# Nanobody Replacements Against an ASCH Domain-Containing Protein: Questions and Answers

The target is the ASCH domain-containing protein from Fusobacterium.

Target sequence: MENTKVKGLLLSWKPEVSVWDYEKVYSDIQNGKKVKTIGWRTRALQEVKIGMEVFIMKLGEEPKGIIAHGHVVKGPYLENETYYVDIEFDSIQNTNNEKEIISLAELKNKFKSKTWDSQGDAVGSYIDETILPELKEMWDELVKKDK

Starting nanobody, numbered straight along the chain: EVQLLESGGGLVQAGDSLRLSCAASGRTSSIYAIGWFRQAPGKEREFVAAILRSSGTTYYADSVKGRFTISRDNAKNTVYLQMNSLKPEDTAIYYCAARLSRRVVPISDESQYAYWGQGTQVTVSS

Computed backbone of the complex, before any changes:
């Protein structure tokens, strides 16, 4: 596999454990604002770069699945032995409505080559070029239906 | 600078309730979250509960879920920990701590809390 292939970044969030001001991000986007989250913890993913597409996977309690999309605007950067990225979000869905997210079950069924729910604490993984375009199309269709 | 002052600790019997308060002063608009931690004699400090000041989102350790309730009054810059159905194993010094960091990491990560109160003793007798 060549390192020049277009990749996305999958980051995860367990609402019961990890801090993210989801409600403010959701509200701001609904009001037409571009919203940045500063300092999302990730593993040492050396190919992360500015402009890389980001999807947020909600784990923990049901429903589970992809709930948000954005792109990297800063990072990866190292602080106290932990890597971070900054993310600008352009879309985010209601986490309590399975019809508004791409469910974990749907992801596992459609994209069998990737592990979507590995290890409990939120670490990043890549979404490779064989998956990313179709995943983005699925997401864009989902967001359009909310209109 | 942020200063935190705990109050409301004391000696109670098993099954009793107690309400702790954490009053914040100084640059309180910089606070992202207030958390409660506790440390029993000879044990490591452990996470109890936290609340985000803006959204009011709450977090609880498994050992206190259903018994403890965290709440806030942003106008008074005060966070409360209502502790019901207290058990002897809840005996500890309770600390409130302020988190200014908006980092997306576990709420229990003590390294993210920049300011700490002096603590208030809670003792639950059998």

Every binding change below comes from a computational model that scores predicted interfaces; neither the structures nor the outcomes are measured.

## 1. Y32L and R102N

Q: The first parent is the starting design. The candidate carries two replacements, Y32L in CDR1 and R102N in CDR3. How does it compare?

A: Predicted binding is essentially unchanged, so the parent stays as it is. In the parent, the binder's Tyr32 packs against the target's Val19, and its Arg102 forms a salt bridge with the target's Asp21. In the candidate, Leu32 has no lasting contact with the target, and Asn102 only grazes the target's Ile38. Asparagine has no charge to offer Asp21, yet the score hardly moves, which suggests that these two contacts together contribute little in this parent.

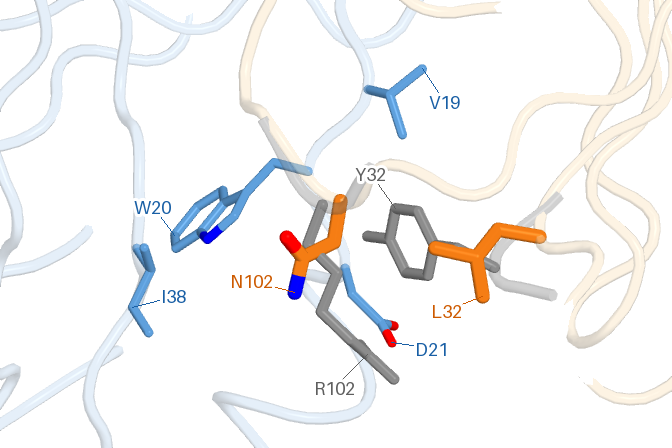
Close-up of Y32L and R102N, with the old side chains gray, the new ones orange and the target's Val19, Trp20, Asp21 and Ile38 blue. Dashes in these pictures mark polar contacts in a single prediction; the text counts only contacts that most of the models share.

## 2. Y59S and V104A

Q: Two replacements again meet the starting design, Y59S in CDR2 and V104A in CDR3. Does the model prefer the pair?

A: No, the candidate is far inferior by the score, and neither replacement is kept. In the parent, Tyr59 packs against the target's Glu16. Val104 packs against the target's Trp20 and Trp40, and its backbone hydrogen-bonds with the backbones of Gly39 and Arg41. For the candidate, the model cannot settle on a reliable placement, so there are no new contacts to read. Both new side chains are smaller than the old ones, and lost packing is a likely reason, but the pair doesn't show which replacement does the harm.

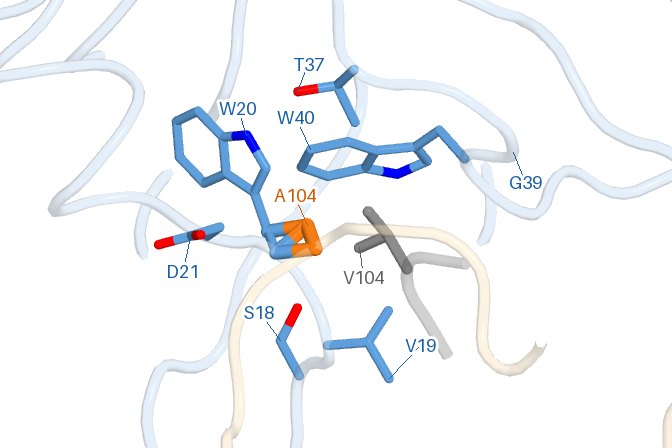
Close-up of V104A, with the target's Ser18, Val19, Trp20, Asp21, Thr37, Gly39 and Trp40.

## 3. V104F

Q: Here V104F, in CDR3, is tried alone on the starting design. What does a large aromatic side chain do at this position?

A: The predicted effect is strongly negative, and the parent keeps Val104. That valine lies against the target's Trp20 and Trp40 while its backbone bonds with Gly39 and Arg41. With Phe104, the model again finds no placement it can trust. Phenylalanine is nonpolar like valine but much bulkier, so the probable problem is size: the space beside the two tryptophans may not admit it.

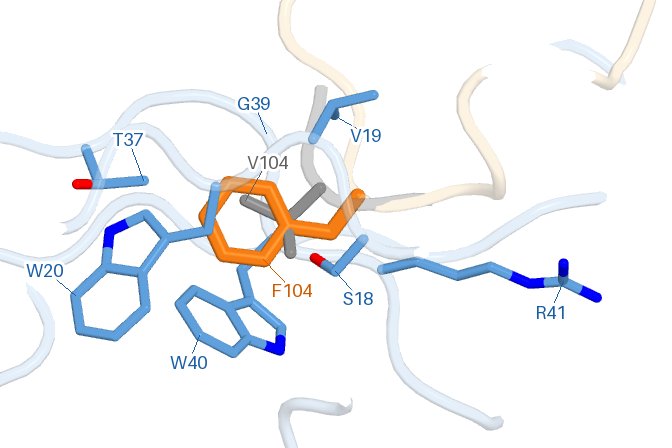
Close-up of V104F, with the target's Ser18, Val19, Trp20, Thr37, Gly39, Trp40 and Arg41.

## 4. R53W

Q: R53W swaps a charged side chain in CDR2 for a large aromatic one. Does the starting design change in the model's eyes?

A: Barely: the candidate and the parent come out level in the prediction, and Arg53 stays. Neither Arg53 nor Trp53 makes a lasting contact with the target. That probably explains the result, since even a drastic change of side chain has little to act on when it lies away from the interface.

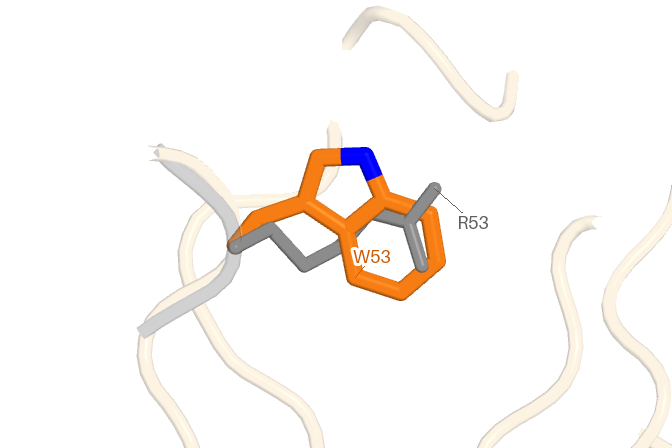
Close-up of R53W, where no target residue is close enough to be drawn.

## 5. Y59L

Q: Position 59 in CDR2 returns, this time alone, as Y59L on the starting design. How does leucine fare there?

A: The candidate comes out ahead in the prediction and becomes the new parent, carrying Y59L forward. Tyr59 packs against the target's Glu16, whereas Leu59 packs against the target's Val17. A nonpolar side chain probably suits a nonpolar valine better than tyrosine suits a charged glutamate. The surroundings shift as well: the binder's Leu52 now packs on Asp21 and Ser55 hydrogen-bonds to it, while the salt bridge from Arg102 to that same aspartate disappears.

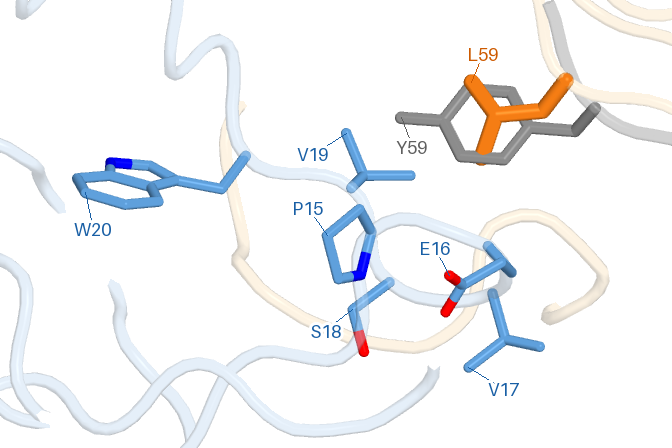
Close-up of Y59L, with the target's Pro15, Glu16, Val17, Ser18, Val19 and Trp20.

## 6. L52R

Q: On the parent with Leu59, L52R puts a long, positively charged side chain into CDR2. What follows?

A: The candidate is inferior by the score, so Leu52 remains. In the parent, Leu52 packs against the target's Asp21. Arg52 instead hydrogen-bonds to the backbone of the target's Ser18. Around it, Tyr32 loses both its packing on Asp21 and its hydrogen bond to that residue's backbone, and Ser55 loses its hydrogen bond to Asp21. One new polar contact seems a poor return for several lost ones, even though arginine's charge is opposite to aspartate's.

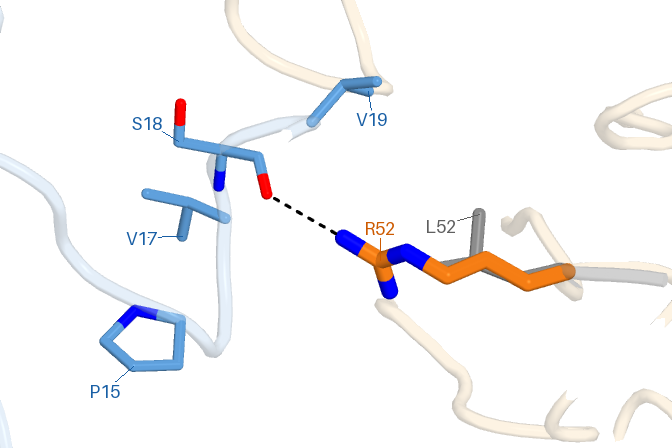
Close-up of L52R, with the old binder laid onto the new pose and the target's Pro15, Val17, Ser18 and Val19.

## 7. S55H

Q: S55H replaces a small CDR2 side chain with a larger ring on the same parent. Is the exchange worthwhile?

A: Predicted binding is reduced, and Ser55 stays. In the parent, Ser55 hydrogen-bonds to the target's Asp21; His55 packs against the target's Glu23 instead. Some contacts appear elsewhere, with Ser54 bonding to Asp21 and Pro106 packing on Arg41, but Leu52 no longer packs on Asp21. The likeliest reading is that histidine is too large to replace serine's compact polar contact.

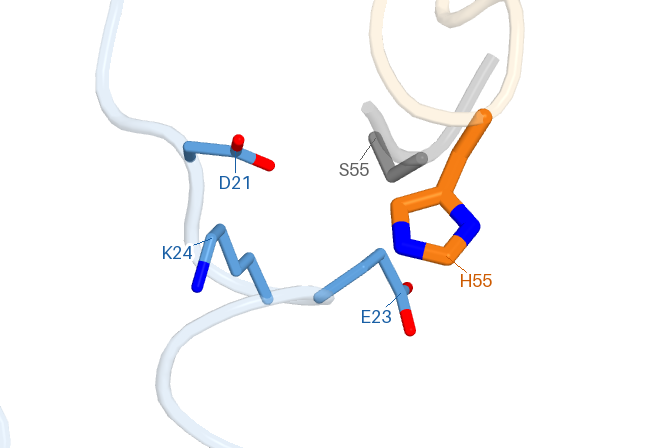
Close-up of S55H, with the target's Asp21, Glu23 and Lys24.

## 8. S54N and R102V

Q: This candidate pairs S54N in CDR2 with R102V in CDR3, still on the parent with Leu59. Where does it land?

A: It falls behind in the prediction, and both replacements are dropped. The contacts do not explain why. Asn54 touches the target's Asp21 and Lys24 as lightly as Ser54 does. Val102 even packs more firmly on the target's Ile38, which Arg102 only brushes in this parent. Nor can the loss be assigned to either replacement, because the two are tested together.

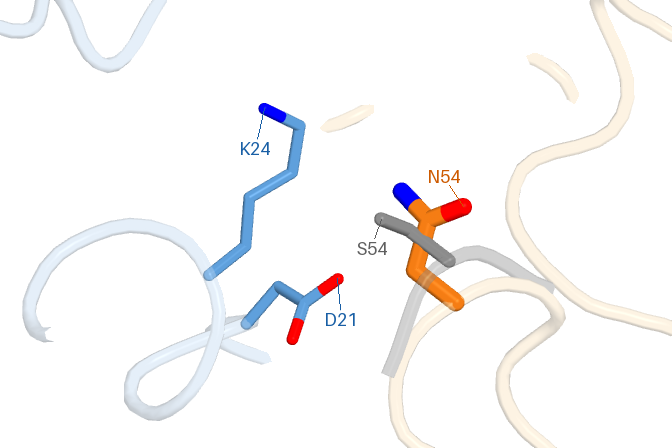
Close-up of S54N, with the target's Asp21 and Lys24.

## 9. Y32F

Q: Y32F, in CDR1, removes a single hydroxyl group and leaves the aromatic ring. Does the parent with Leu59 miss it?

A: It appears to, since the candidate is inferior by the score and Tyr32 is retained. Both side chains pack against the target's Val19 and Asp21, but only tyrosine also hydrogen-bonds to the backbone of Asp21. Phenylalanine has no polar group to make that bond, which is the probable cause. Two neighboring contacts fade too: Ser55 with Asp21, and Arg99 with Val19.

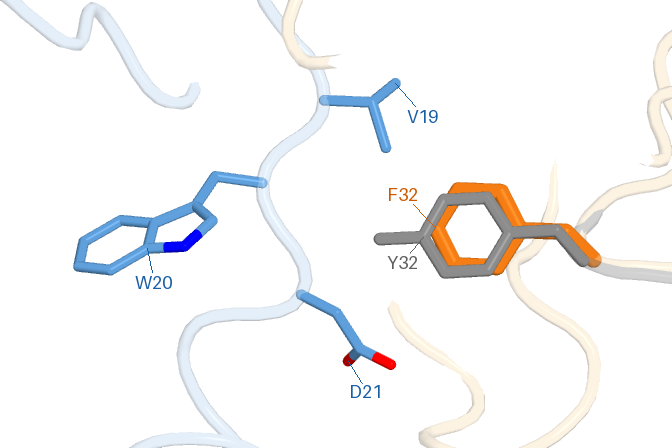
Close-up of Y32F, with the target's Val19, Trp20 and Asp21.

## 10. S54T and V104T

Q: S54T in CDR2 and V104T in CDR3 are added together to the parent with Leu59. What does the model make of two threonines?

A: The candidate is superior by the score and becomes the parent, which now holds Y59L, S54T and V104T. Thr54 packs on the target's Lys24, where Ser54 makes only light contact. Thr104 keeps its backbone bond with Gly39 and its packing on Trp40. It gives up Trp20 and the backbone pairing with Arg41, but its side chain now hydrogen-bonds to Arg41's backbone. Elsewhere, Ile107 gains packing on Val17, while Tyr32 loses its packing on Asp21 and Val105 its backbone bond with Val19. Threonine is close to valine in size and adds a polar group, which may help at 104, but the pair leaves the credit undivided.

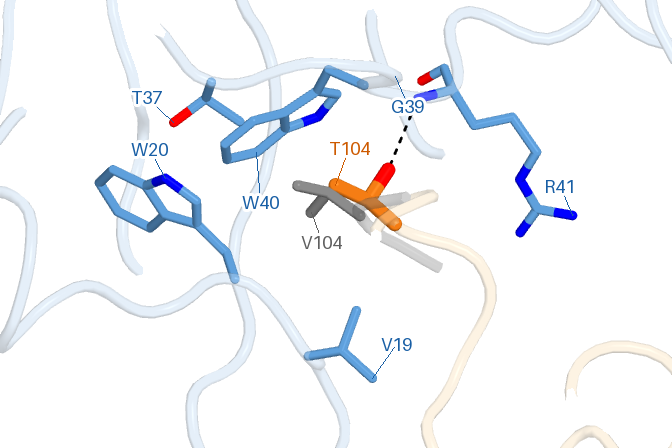
Close-up of V104T, with the target's Val19, Trp20, Thr37, Gly39, Trp40 and Arg41.

## 11. Y32N

Q: In the parent with both threonines, Y32N trades CDR1's aromatic side chain for a small polar one. Can asparagine stand in?

A: Not according to the model, which puts the candidate far behind; Tyr32 stays. In this parent, Tyr32 packs on the target's Val19 and its side chain hydrogen-bonds to that residue's backbone. Asn32 makes no lasting contact at all. Asparagine is polar but smaller and lacks the ring, so it probably cannot supply the same packing.

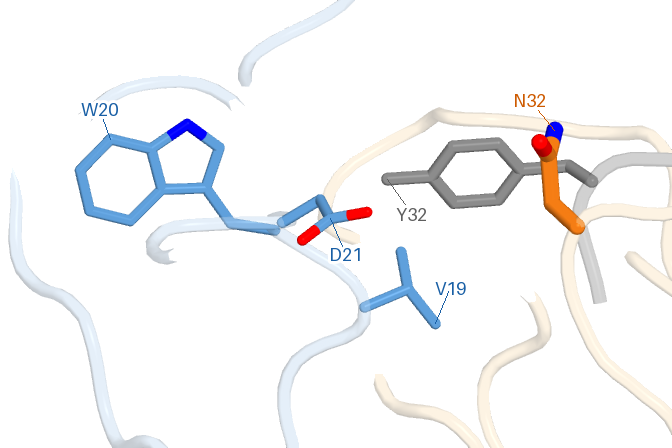
Close-up of Y32N, with the target's Val19, Trp20 and Asp21.

## 12. L59F and T104L

Q: L59F in CDR2 and T104L in CDR3 both bring in larger nonpolar side chains. Does the parent gain from them?

A: No, the predicted effect is strongly negative, and both are rejected. Phe59 packs on the target's Glu16 and Ser18 rather than on Val17, where Leu59 sits. Leu104 packs on Val19, Trp20 and Trp40 and keeps the backbone bond with Gly39, but it loses the side-chain hydrogen bond to Arg41's backbone. Thr54 also exchanges its packing on Lys24 for a hydrogen bond to Asp21. Extra nonpolar bulk apparently does not make up for the contacts it displaces, though the pair cannot say which replacement costs more.

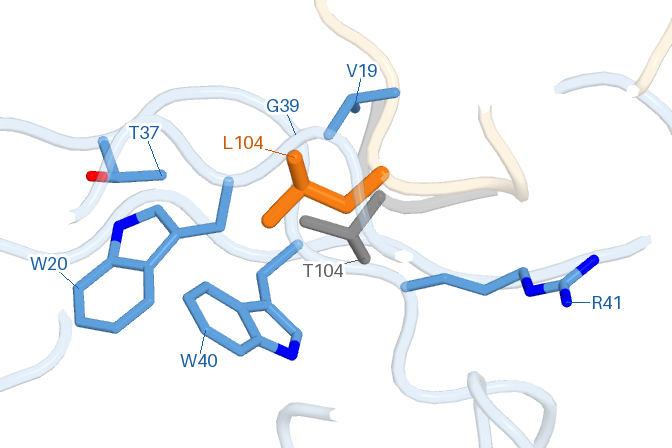
Close-up of T104L, with the target's Val19, Trp20, Thr37, Gly39, Trp40 and Arg41.

## 13. L59T

Q: L59T tests a shorter, more polar side chain at the CDR2 position, this time alone. How does the parent respond?

A: Predicted binding is sharply reduced, and Leu59 is kept. Leu59 packs against the target's Val17; with Thr59, the model no longer arrives at a dependable placement. Threonine offers less nonpolar surface than leucine, a plausible reason for the loss beside a valine.

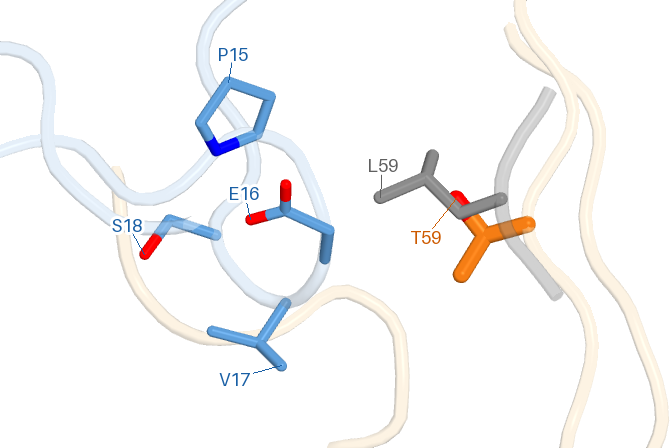
Close-up of L59T, with the target's Pro15, Glu16, Val17 and Ser18.

## 14. S55Y and R103K

Q: S55Y in CDR2 arrives together with R103K in CDR3, which keeps the positive charge. How does the pair score on the same parent?

A: It comes out far behind in the prediction, so Ser55 and Arg103 both stay. Lys103 retains what Arg103 has: packing on the target's Gly39 and Tyr84 and a salt bridge with Glu79. Tyr55 swaps serine's hydrogen bond to Asp21 for packing on Glu23, Lys24 and Ser27, plus a hydrogen bond to Ser27. Thr54 and Val105 gain contacts with Asp21 and Val19, respectively. Against that, Tyr32 loses its bond to Val19's backbone, Thr104 its bond to Arg41's backbone, and Leu52 its packing on Asp21. Tyrosine's bulk may be what disturbs these neighbors, but the test doesn't separate the two replacements.

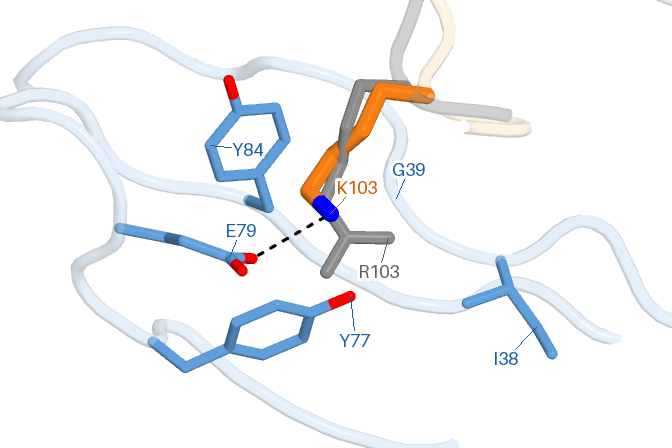
Close-up of R103K, with the target's Ile38, Gly39, Tyr77, Glu79 and Tyr84.

## 15. T54P

Q: T54P replaces the CDR2 threonine with proline in the parent holding Leu59 and Thr104. What changes?

A: The candidate is superior by the score and becomes the parent. Pro54 packs on the target's Lys24 just as Thr54 does, so the differences lie next door. Leu52 adds packing on Val19, and Ser55 adds packing on Glu23 and a hydrogen bond from its backbone to Asp21. Threonine's polar group makes no hydrogen bond to the target in the parent, which may be why a nonpolar side chain can take its place.

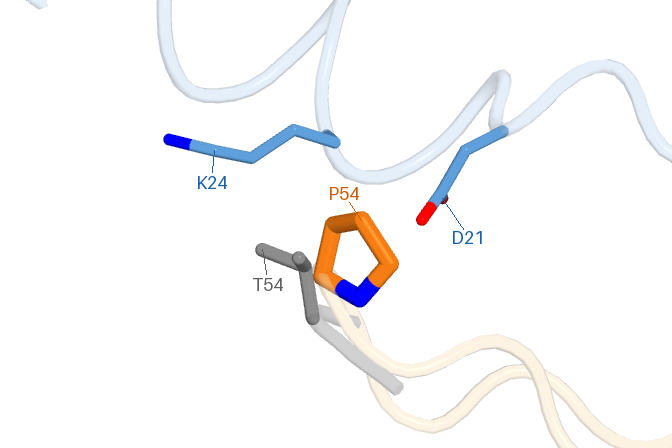
Close-up of T54P, with the target's Asp21 and Lys24.

## The overall best

This last parent is the best design overall, and its predicted binding is far better than that of the starting nanobody. It differs by three replacements, S54P, Y59L and V104T, and the model is confident of its interface.

Final sequence: EVQLLESGGGLVQAGDSLRLSCAASGRTSSIYAIGWFRQAPGKEREFVAAILRPSGTTLYADSVKGRFTISRDNAKNTVYLQMNSLKPEDTAIYYCAARLSRRTVPISDESQYAYWGQGTQVTVSS

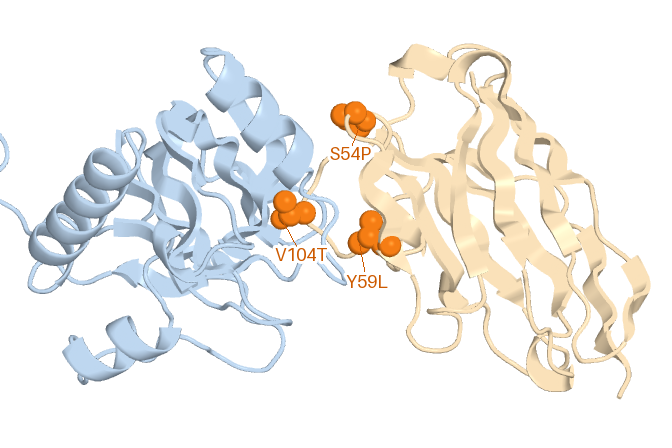
The whole final complex, with the target pale blue, the binder pale orange and the side chains that differ from the start shown as orange spheres.

## What this target wants from a binder

Q: Which positions carry the interface, and what does each one need?

A: The predictions favor leucine at 59, resting on the target's Val17. Threonine there is far worse, and serine and phenylalanine also fail, though only in pairs. Position 104, beside Trp40, favors a compact side chain. Phenylalanine alone is heavily penalized, alanine and leucine fail in pairs, and threonine succeeds in one. Tyrosine is favored at 32, where both its ring and its hydroxyl seem useful once Leu59 is present; the one neutral change, to leucine, comes in the original parent alongside R102N.

In CDR2, the predictions favor leucine over arginine at 52 and a small serine at 55, near Asp21. Proline is preferred to threonine at 54. At 103, a positive charge faces the target's Glu79; arginine is kept, and lysine is tested only alongside S55Y.

Q: What is best avoided?

A: The predictions disfavor bulk at 104 and 55, and short polar side chains at 59. They also give little reason to spend effort on 53, which does not touch the target. Position 102 remains unclear, because both of its replacements are tested only in pairs.